Side-chain changes in a minibinder against a receiver domain

The target was the Cyclic-phosphate processing Receiver domain-containing protein: MFPLLLWLDDLRDPKDFTDTDVFKKVIWAKTFSEALSALDGCSDNITHISLDNDLGEDKEGNDVLNFVEELLHSGELPNLREVYVHSHNPSAVDKMMLAKQSLSNYGVLLIQNKA

The starting design was an 88-residue minibinder: MSERDLAFYRLIVSEAEGRFEDNVAQYRRAVEAGDEEAVDFFRFTLEGSLRRHRRILARVEERGDPAARELAERLRRLIARYERVLAE

Modelled complex:
């Protein structure tokens, strides 16, 4: 299994904000729709997800996190290890971090990443 | 398979149906541009989606009720669309 990062951010390039050299592949999703496409096509391979919340559209990174929770409940994302919240919005971070226990039930760490 | 599982699979299929044309358009633009890295990436993603929907179809076919049969037909059509694009 090789590390594959799904980076969700409408503006910030993952190369500028994280060490992408540790990943064999990095998927930069800029919208909710792109994130769902990556989750659909790469669900077997994603090991790390990093989420901003504010995407400049009606849907948010928290909506992606909720979808990830549903995927895990259904037995999908077998290789997911860690989910990061890299939002600078304190209210969004507080809301998203409420999922910590839920993800830990599937062996997935939810980590606040103050970028 | 529970009624909740069936409802969730219906949601997954509906999301995939809604995104299919955009996903294929991105792939075809990469092909037309000769962007071999993008082509490889989009093929990787489309192949993953195909495998996933085949697994879902197998689970849905375990039921025989009308709602499950309807979803199975949607899945077969979606799978066929993926197969056609990947054969190009």
């Amino acid at each position: 299994m090789f590390p594959l990062l799904l980076w969700l951010d409408d503006l910030r390039d993952p190369k500028d904000f994280t060490d992408t050299d540790v990943f064999k592949k990095v998927i930069w999703a800029k919208t909710f729709s792109e994130a769902l496409s990556a989750l659909d096509g790469c669900s077997d391979n994603i090991t790390h997800i990093s989420l901003d919340n504010d995407l400049g559209e009606d849907k948010e990174g928290n909506d992606v996190l909720n979808f990830v929770e549903e995927l895990l409940h259904s037995g999908e994302l077998p290789n997911l290890r860690e989910v990061y919240v890299h939002s600078h919005n304190p209210s969004a971070v507080d809301k998203m971090m409420l999922a910590k226990q839920s993800l830990s039930n599937y062996g997935v760490l939810l980590i606040q990443n103050k970028a | 398979m529970s009624e909740r599982d069936l409802a969730f699979y219906r949601l997954i299929v509906s999301e995939a149906e809604g995104r299919f044309e955009d996903n294929v358009a991105q792939y075809r633009r990469a092909v037309e541009a000769g962007d071999e890295e993008a082509v490889d990436f989009f093929r990787f993603t489309l192949e993953g989606s195909l495998r996933r929907h085949r697994r879902i179809l197998a689970r849905v076919e375990e039921r025989g009720d009308p709602a499950a049969r309807e979803l199975a037909e949607r899945l077969r059509r979606l799978i066929a669309r993926y197969e056609r694009v990947l054969a190009e």

The site combined a largely nonpolar patch around target Phe67 and Leu71, a helical stretch from Ser33 to Cys42, and the acidic residues Asp40, Asp44, Glu70 and Glu76. The binder covered it with its first two helices. All structures and effects on binding were computed, not measured. Each mutant was made from the running best, initially the starting design.

F8Y added a hydroxyl to binder Phe8, which lay in the first helix against target Glu70, Leu71 and Ser74. For this mutant, predicted association was disfavored relative to the running best. No reliable pose emerged, but the hydroxyl may have been costly to bury.

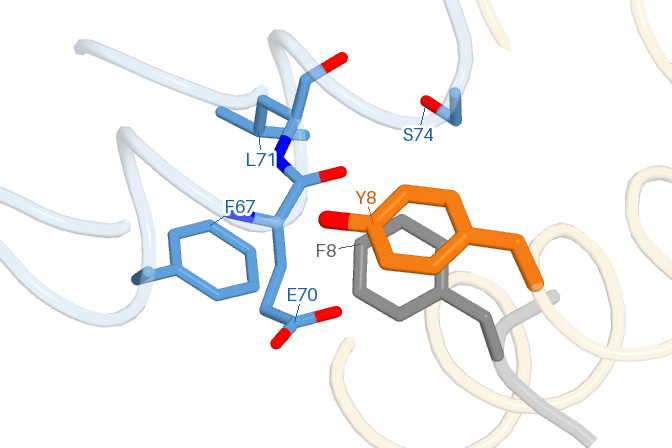
F8Y beside target Phe67, Glu70, Leu71 and Ser74, with the old side chain gray, the new one orange and target residues blue. In every panel, a dashed line is a polar contact in that particular model; the text goes by what most predictions agree on, which may be fewer bonds.

F8R replaced the same ring with a flexible, positive side chain. With it applied, predicted binding was reduced. The binder could not be placed confidently; any attraction to target Glu70 apparently failed to repay the lost aromatic packing.

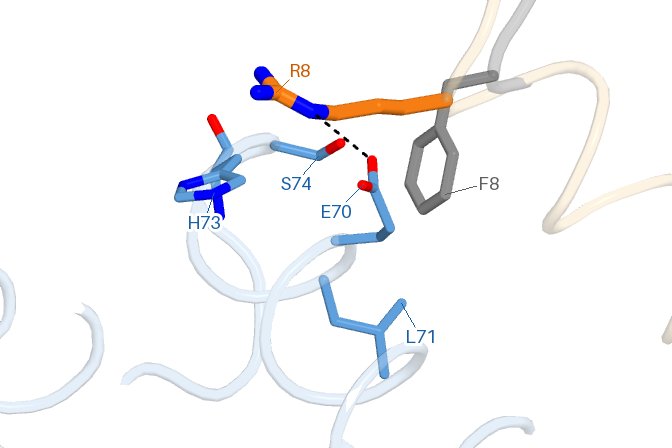
F8R with target Glu70, Leu71, His73 and Ser74.

R19K changed binder Arg19, a first-helix residue that touched target Ser33 and hydrogen-bonded to Ser37. The mutant was predicted to stick worse than the running best. Its pose was uncertain, but since lysine kept the charge, arginine's reach and branched hydrogen-bonding tip probably mattered.

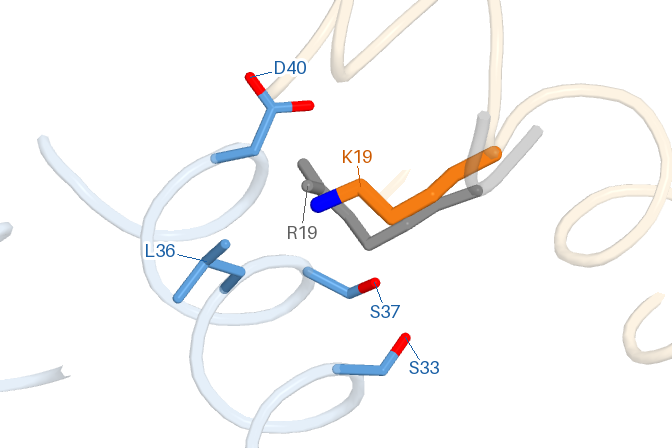
R19K with target Ser33, Leu36, Ser37 and Asp40.

F8Y/I12E paired the tyrosine with an acid in place of binder Ile12, which grazed target Leu71. The computed call was worse. No dependable pose was found, and because F8Y had already lost alone, the glutamate's share was unclear.

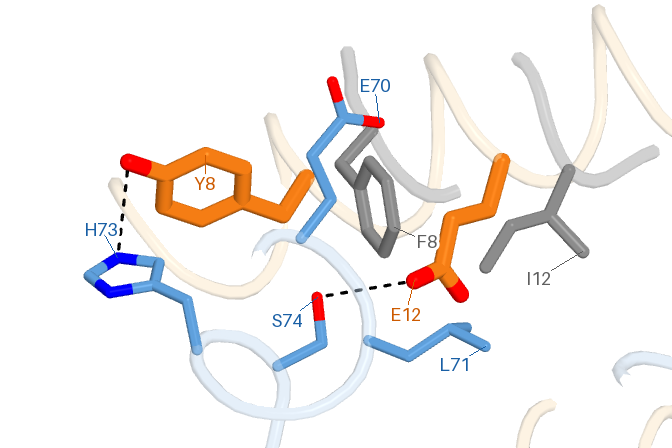
F8Y/I12E with target Glu70, Leu71, His73 and Ser74.

E15D shortened binder Glu15, which rested on target Leu36 from the first helix. The modelled interaction was essentially unaffected, and the change was not kept. With the pose unsettled, contacts could not explain the tie.

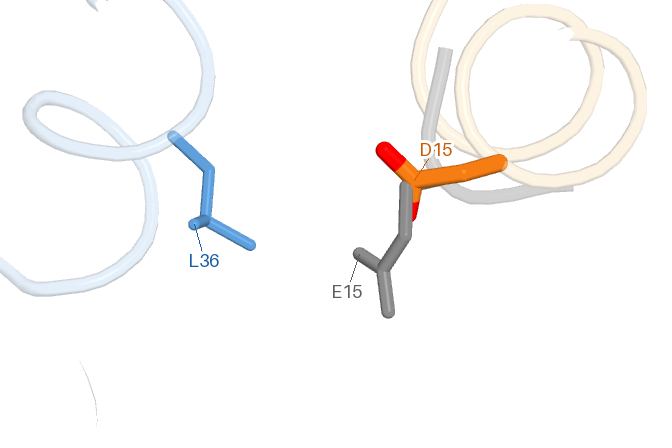
E15D with target Leu36.

I12V trimmed one carbon from binder Ile12, the first-helix residue brushing target Leu71. This form was predicted to perform better than the running best and took its place. Val12 lightly touched target Asp40 and Phe67. A smaller nonpolar group may have let the helix settle, though such faint contacts explained little.

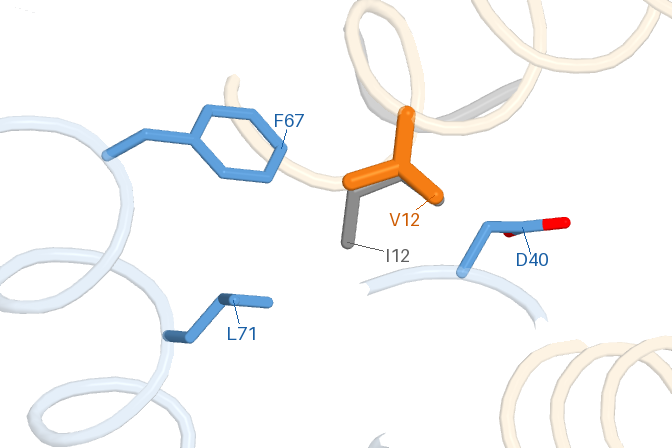
I12V with target Asp40, Phe67 and Leu71.

N23H/R55N altered two polar contacts of the I12V design: first-helix Asn23 hydrogen-bonded to target Ser37, and second-helix Arg55 formed a salt bridge with target Asp44. Predicted association was strongly disfavored relative to the running best. There was no trustworthy pose. Neutral asparagine could not keep the salt bridge, but either change might have contributed.

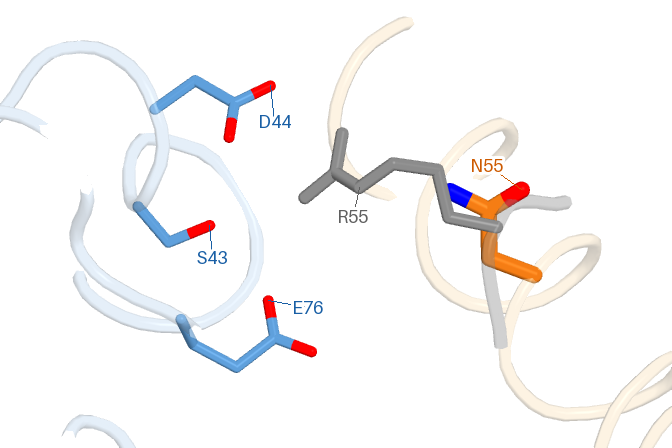
R55N with target Ser43, Asp44 and Glu76.

E15D was tried again, now alongside Val12, with binder Glu15 still lying against target Leu36. This time, predicted binding was reduced. Asp15 only skimmed Leu36, suggesting that glutamate's extra methylene supplied useful packing. Given the earlier tie, its value seemed to depend on the surrounding design.

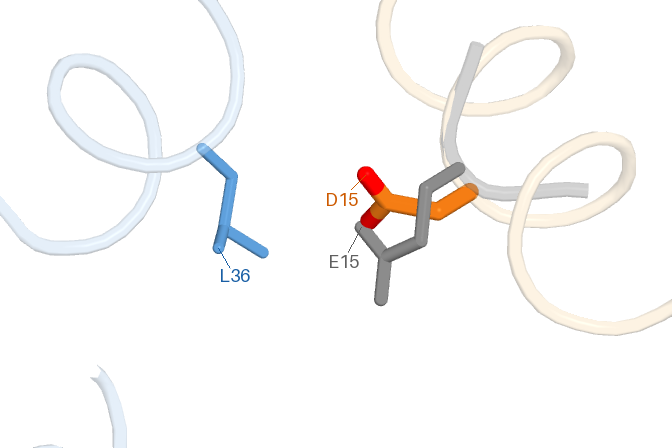
E15D with target Leu36.

N23H, on its own, put a ring in place of the binder amide that bonded to target Ser37. The mutant was expected to stick worse than the running best. His23 made no lasting target contact, so its shape probably did not suit that hydrogen bond. The larger loss with N23H/R55N suggested that Arg55 contributed too.

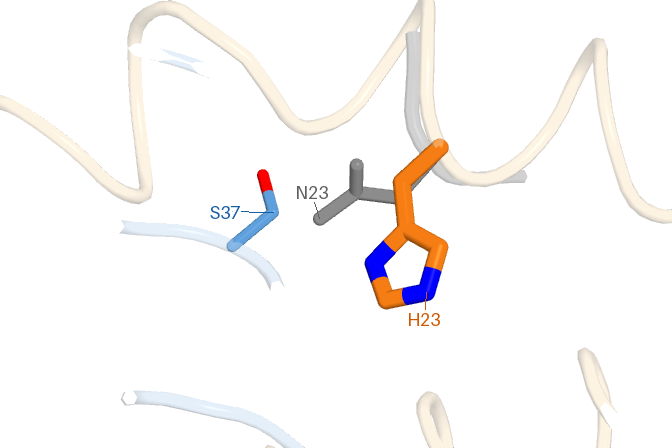
N23H with target Ser37.

F8R returned in the Val12 background, where binder Phe8 met target Phe67 as well as Glu70, Leu71 and Ser74. The computed call was far worse. The mutant had no well-defined pose, consistent with a charged group being a poor substitute for a ring on this nonpolar patch.

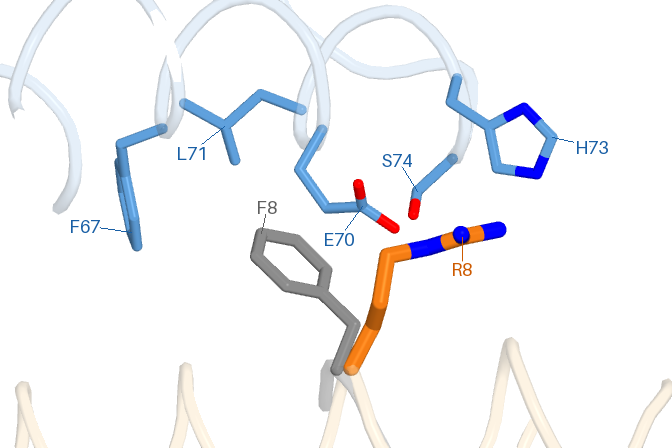
F8R laid onto the earlier design's pose, with target Phe67, Glu70, Leu71, His73 and Ser74.

R4E reversed the charge of binder Arg4, which formed a salt bridge with target Glu70 from the start of the first helix. The predicted interaction suffered greatly. No placement was reliable, but an attraction had presumably become a repulsion between two acids.

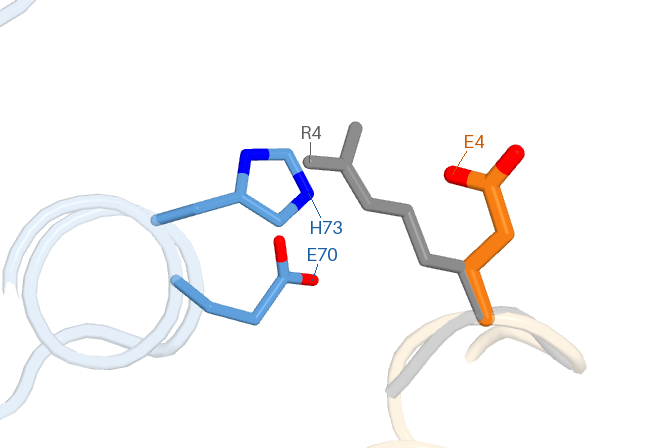
R4E laid onto the earlier design's pose, with target Glu70 and His73.

R19P put proline at binder Arg19, which now lay against target Leu36 and Ser37 and hydrogen-bonded to the latter. This form was predicted to perform far worse than the running best. Its pose was unresolved. Proline could not donate that hydrogen bond and, lacking a backbone NH, may also have distorted the helix.

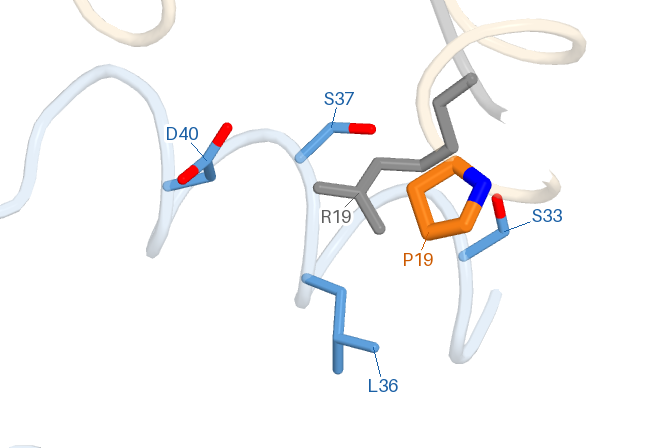
R19P with target Ser33, Leu36, Ser37 and Asp40.

T45Q placed a longer amide at binder Thr45, a second-helix residue resting on target Gly41. Predicted association was strongly favored over the running best, and the change was carried forward with I12V. Gln45 lay against target Ser37 and hydrogen-bonded to the backbone of Ala38. Its reach probably allowed that bond, and glutamine also generally suits a helix better than threonine.

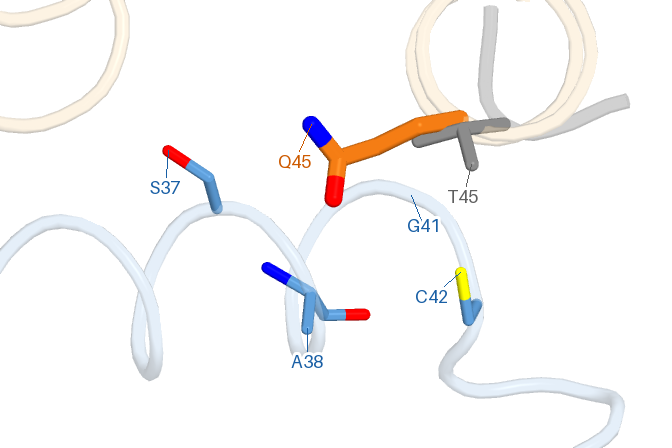
T45Q with target Ser37, Ala38, Gly41 and Cys42.

F8Q swapped in a polar amide for binder Phe8, still seated on target Phe67, Glu70, Leu71 and Ser74. With it applied, predicted binding was sharply reduced. Gln8 only brushed Glu70 and Ser74. Binder Arg4 also lost its salt bridge to target Glu70, while binder Glu15 and Arg52 lost their packing against target Leu36 and Glu76, respectively. The ring thus seemed to steady much of the interface.

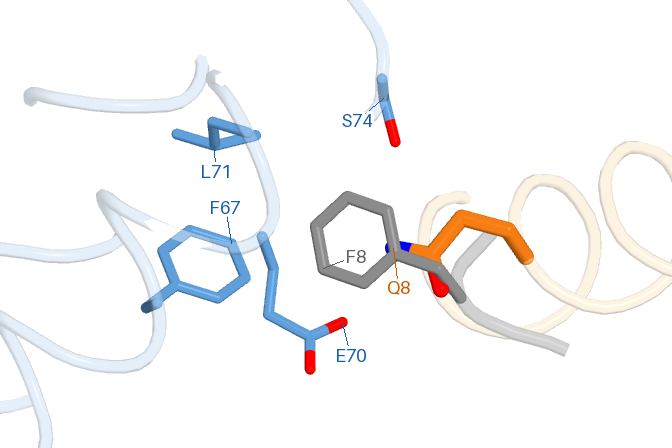
F8Q with target Phe67, Glu70, Leu71 and Ser74.

G18K/R52L changed both helices. Binder Gly18 had no stable target contact, whereas Arg52 lay against target Asp40 and Glu76 and formed salt bridges with both. The mutant was predicted to stick better than the running best, and both changes were kept.

Lys18 made no lasting contact either, and Leu52 still pressed against both acids without the bridges. New contacts joined binder Asp5 to target His73, Leu11 to Phe67, and Arg51 to Asp44. Those from binder Arg4 to target His73 (a hydrogen bond), Phe8 to Ser74, and Gln45 to Ser37 were lost. Replacing glycine may have stiffened the first helix, or leucine may have allowed a better seating; neither change was tested alone.

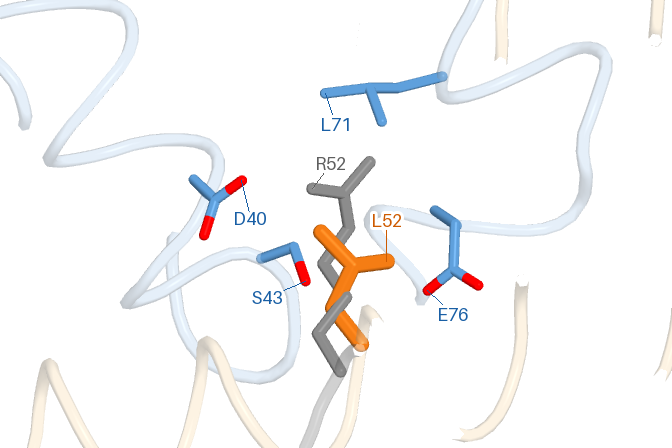
R52L with target Asp40, Ser43, Leu71 and Glu76.

L52S put a small hydroxyl side chain where binder Leu52 leaned on target Asp40 and Glu76. The computed call was worse. Ser52 scarcely reached either acid, and binder Phe41 lost its packing against target Lys25, although binder Gln45 regained target Ser37. The position seemed to need bulk, which both leucine and arginine supplied.

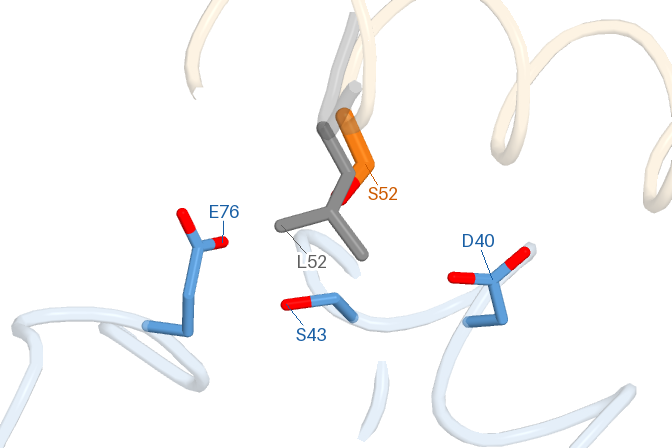
L52S with target Asp40, Ser43 and Glu76.

V12E introduced an acid at binder Val12, which by now sat against target Phe67. The modelled interaction suffered severely. The binder adopted a different pose, with Glu12 forming a salt bridge to target Lys100 and touching Leu109. Burying a charge beside Phe67 was probably too costly, and a new salt bridge elsewhere did not mean a better design.

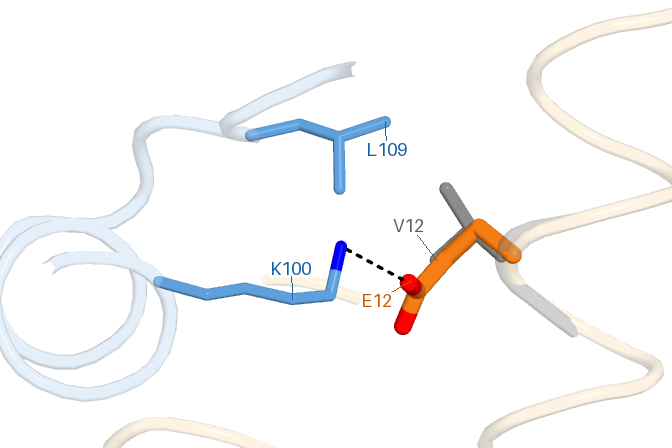
V12E with target Lys100 and Leu109, the old binder laid onto the new pose.

The best design overall carried I12V/G18K/T45Q/R52L, had a confidently modelled interface and was predicted to bind far better than the start: MSERDLAFYRLVVSEAEKRFEDNVAQYRRAVEAGDEEAVDFFRFQLEGSLRLHRRILARVEERGDPAARELAERLRRLIARYERVLAE

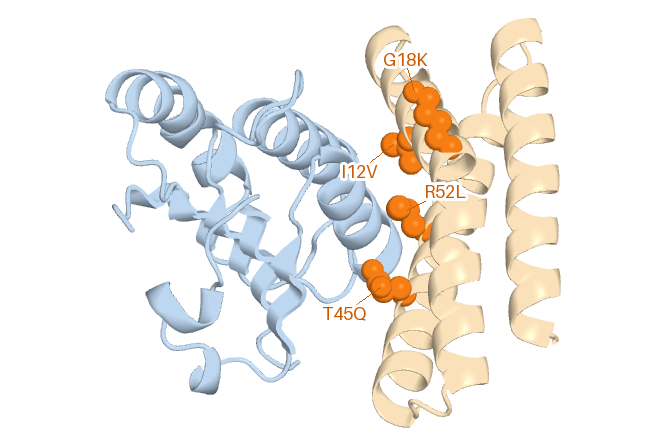
The whole final complex, target pale blue and binder pale orange, with side chains that differ from the start as orange spheres.

On the binder's first helix, the predictions favored a nonpolar cluster against target Phe67: phenylalanine at 8, leucine at 11 and a compact valine at 12. Around it, they favored Arg4 paired with target Glu70, Glu15 long enough to reach target Leu36, and Arg19 and Asn23 hydrogen-bonding to target Ser37.

On the second helix, they favored glutamine at 45, which ended up against target Cys42, and bulk at 52, best as leucine together with Lys18. Binder Arg51, Arg55 and Arg59 complemented the acidic patch of target Asp44 and Glu76. Binder Phe41 and Phe44 packed around target Cys42, and binder Ser49 and His53 hydrogen-bonded to target Asp40, though these four were never varied. The predictions argued against polar or charged replacements at binder position 8, acids at 4 or 12, lysine or proline at 19, histidine at 23, and short side chains at 15 or 52.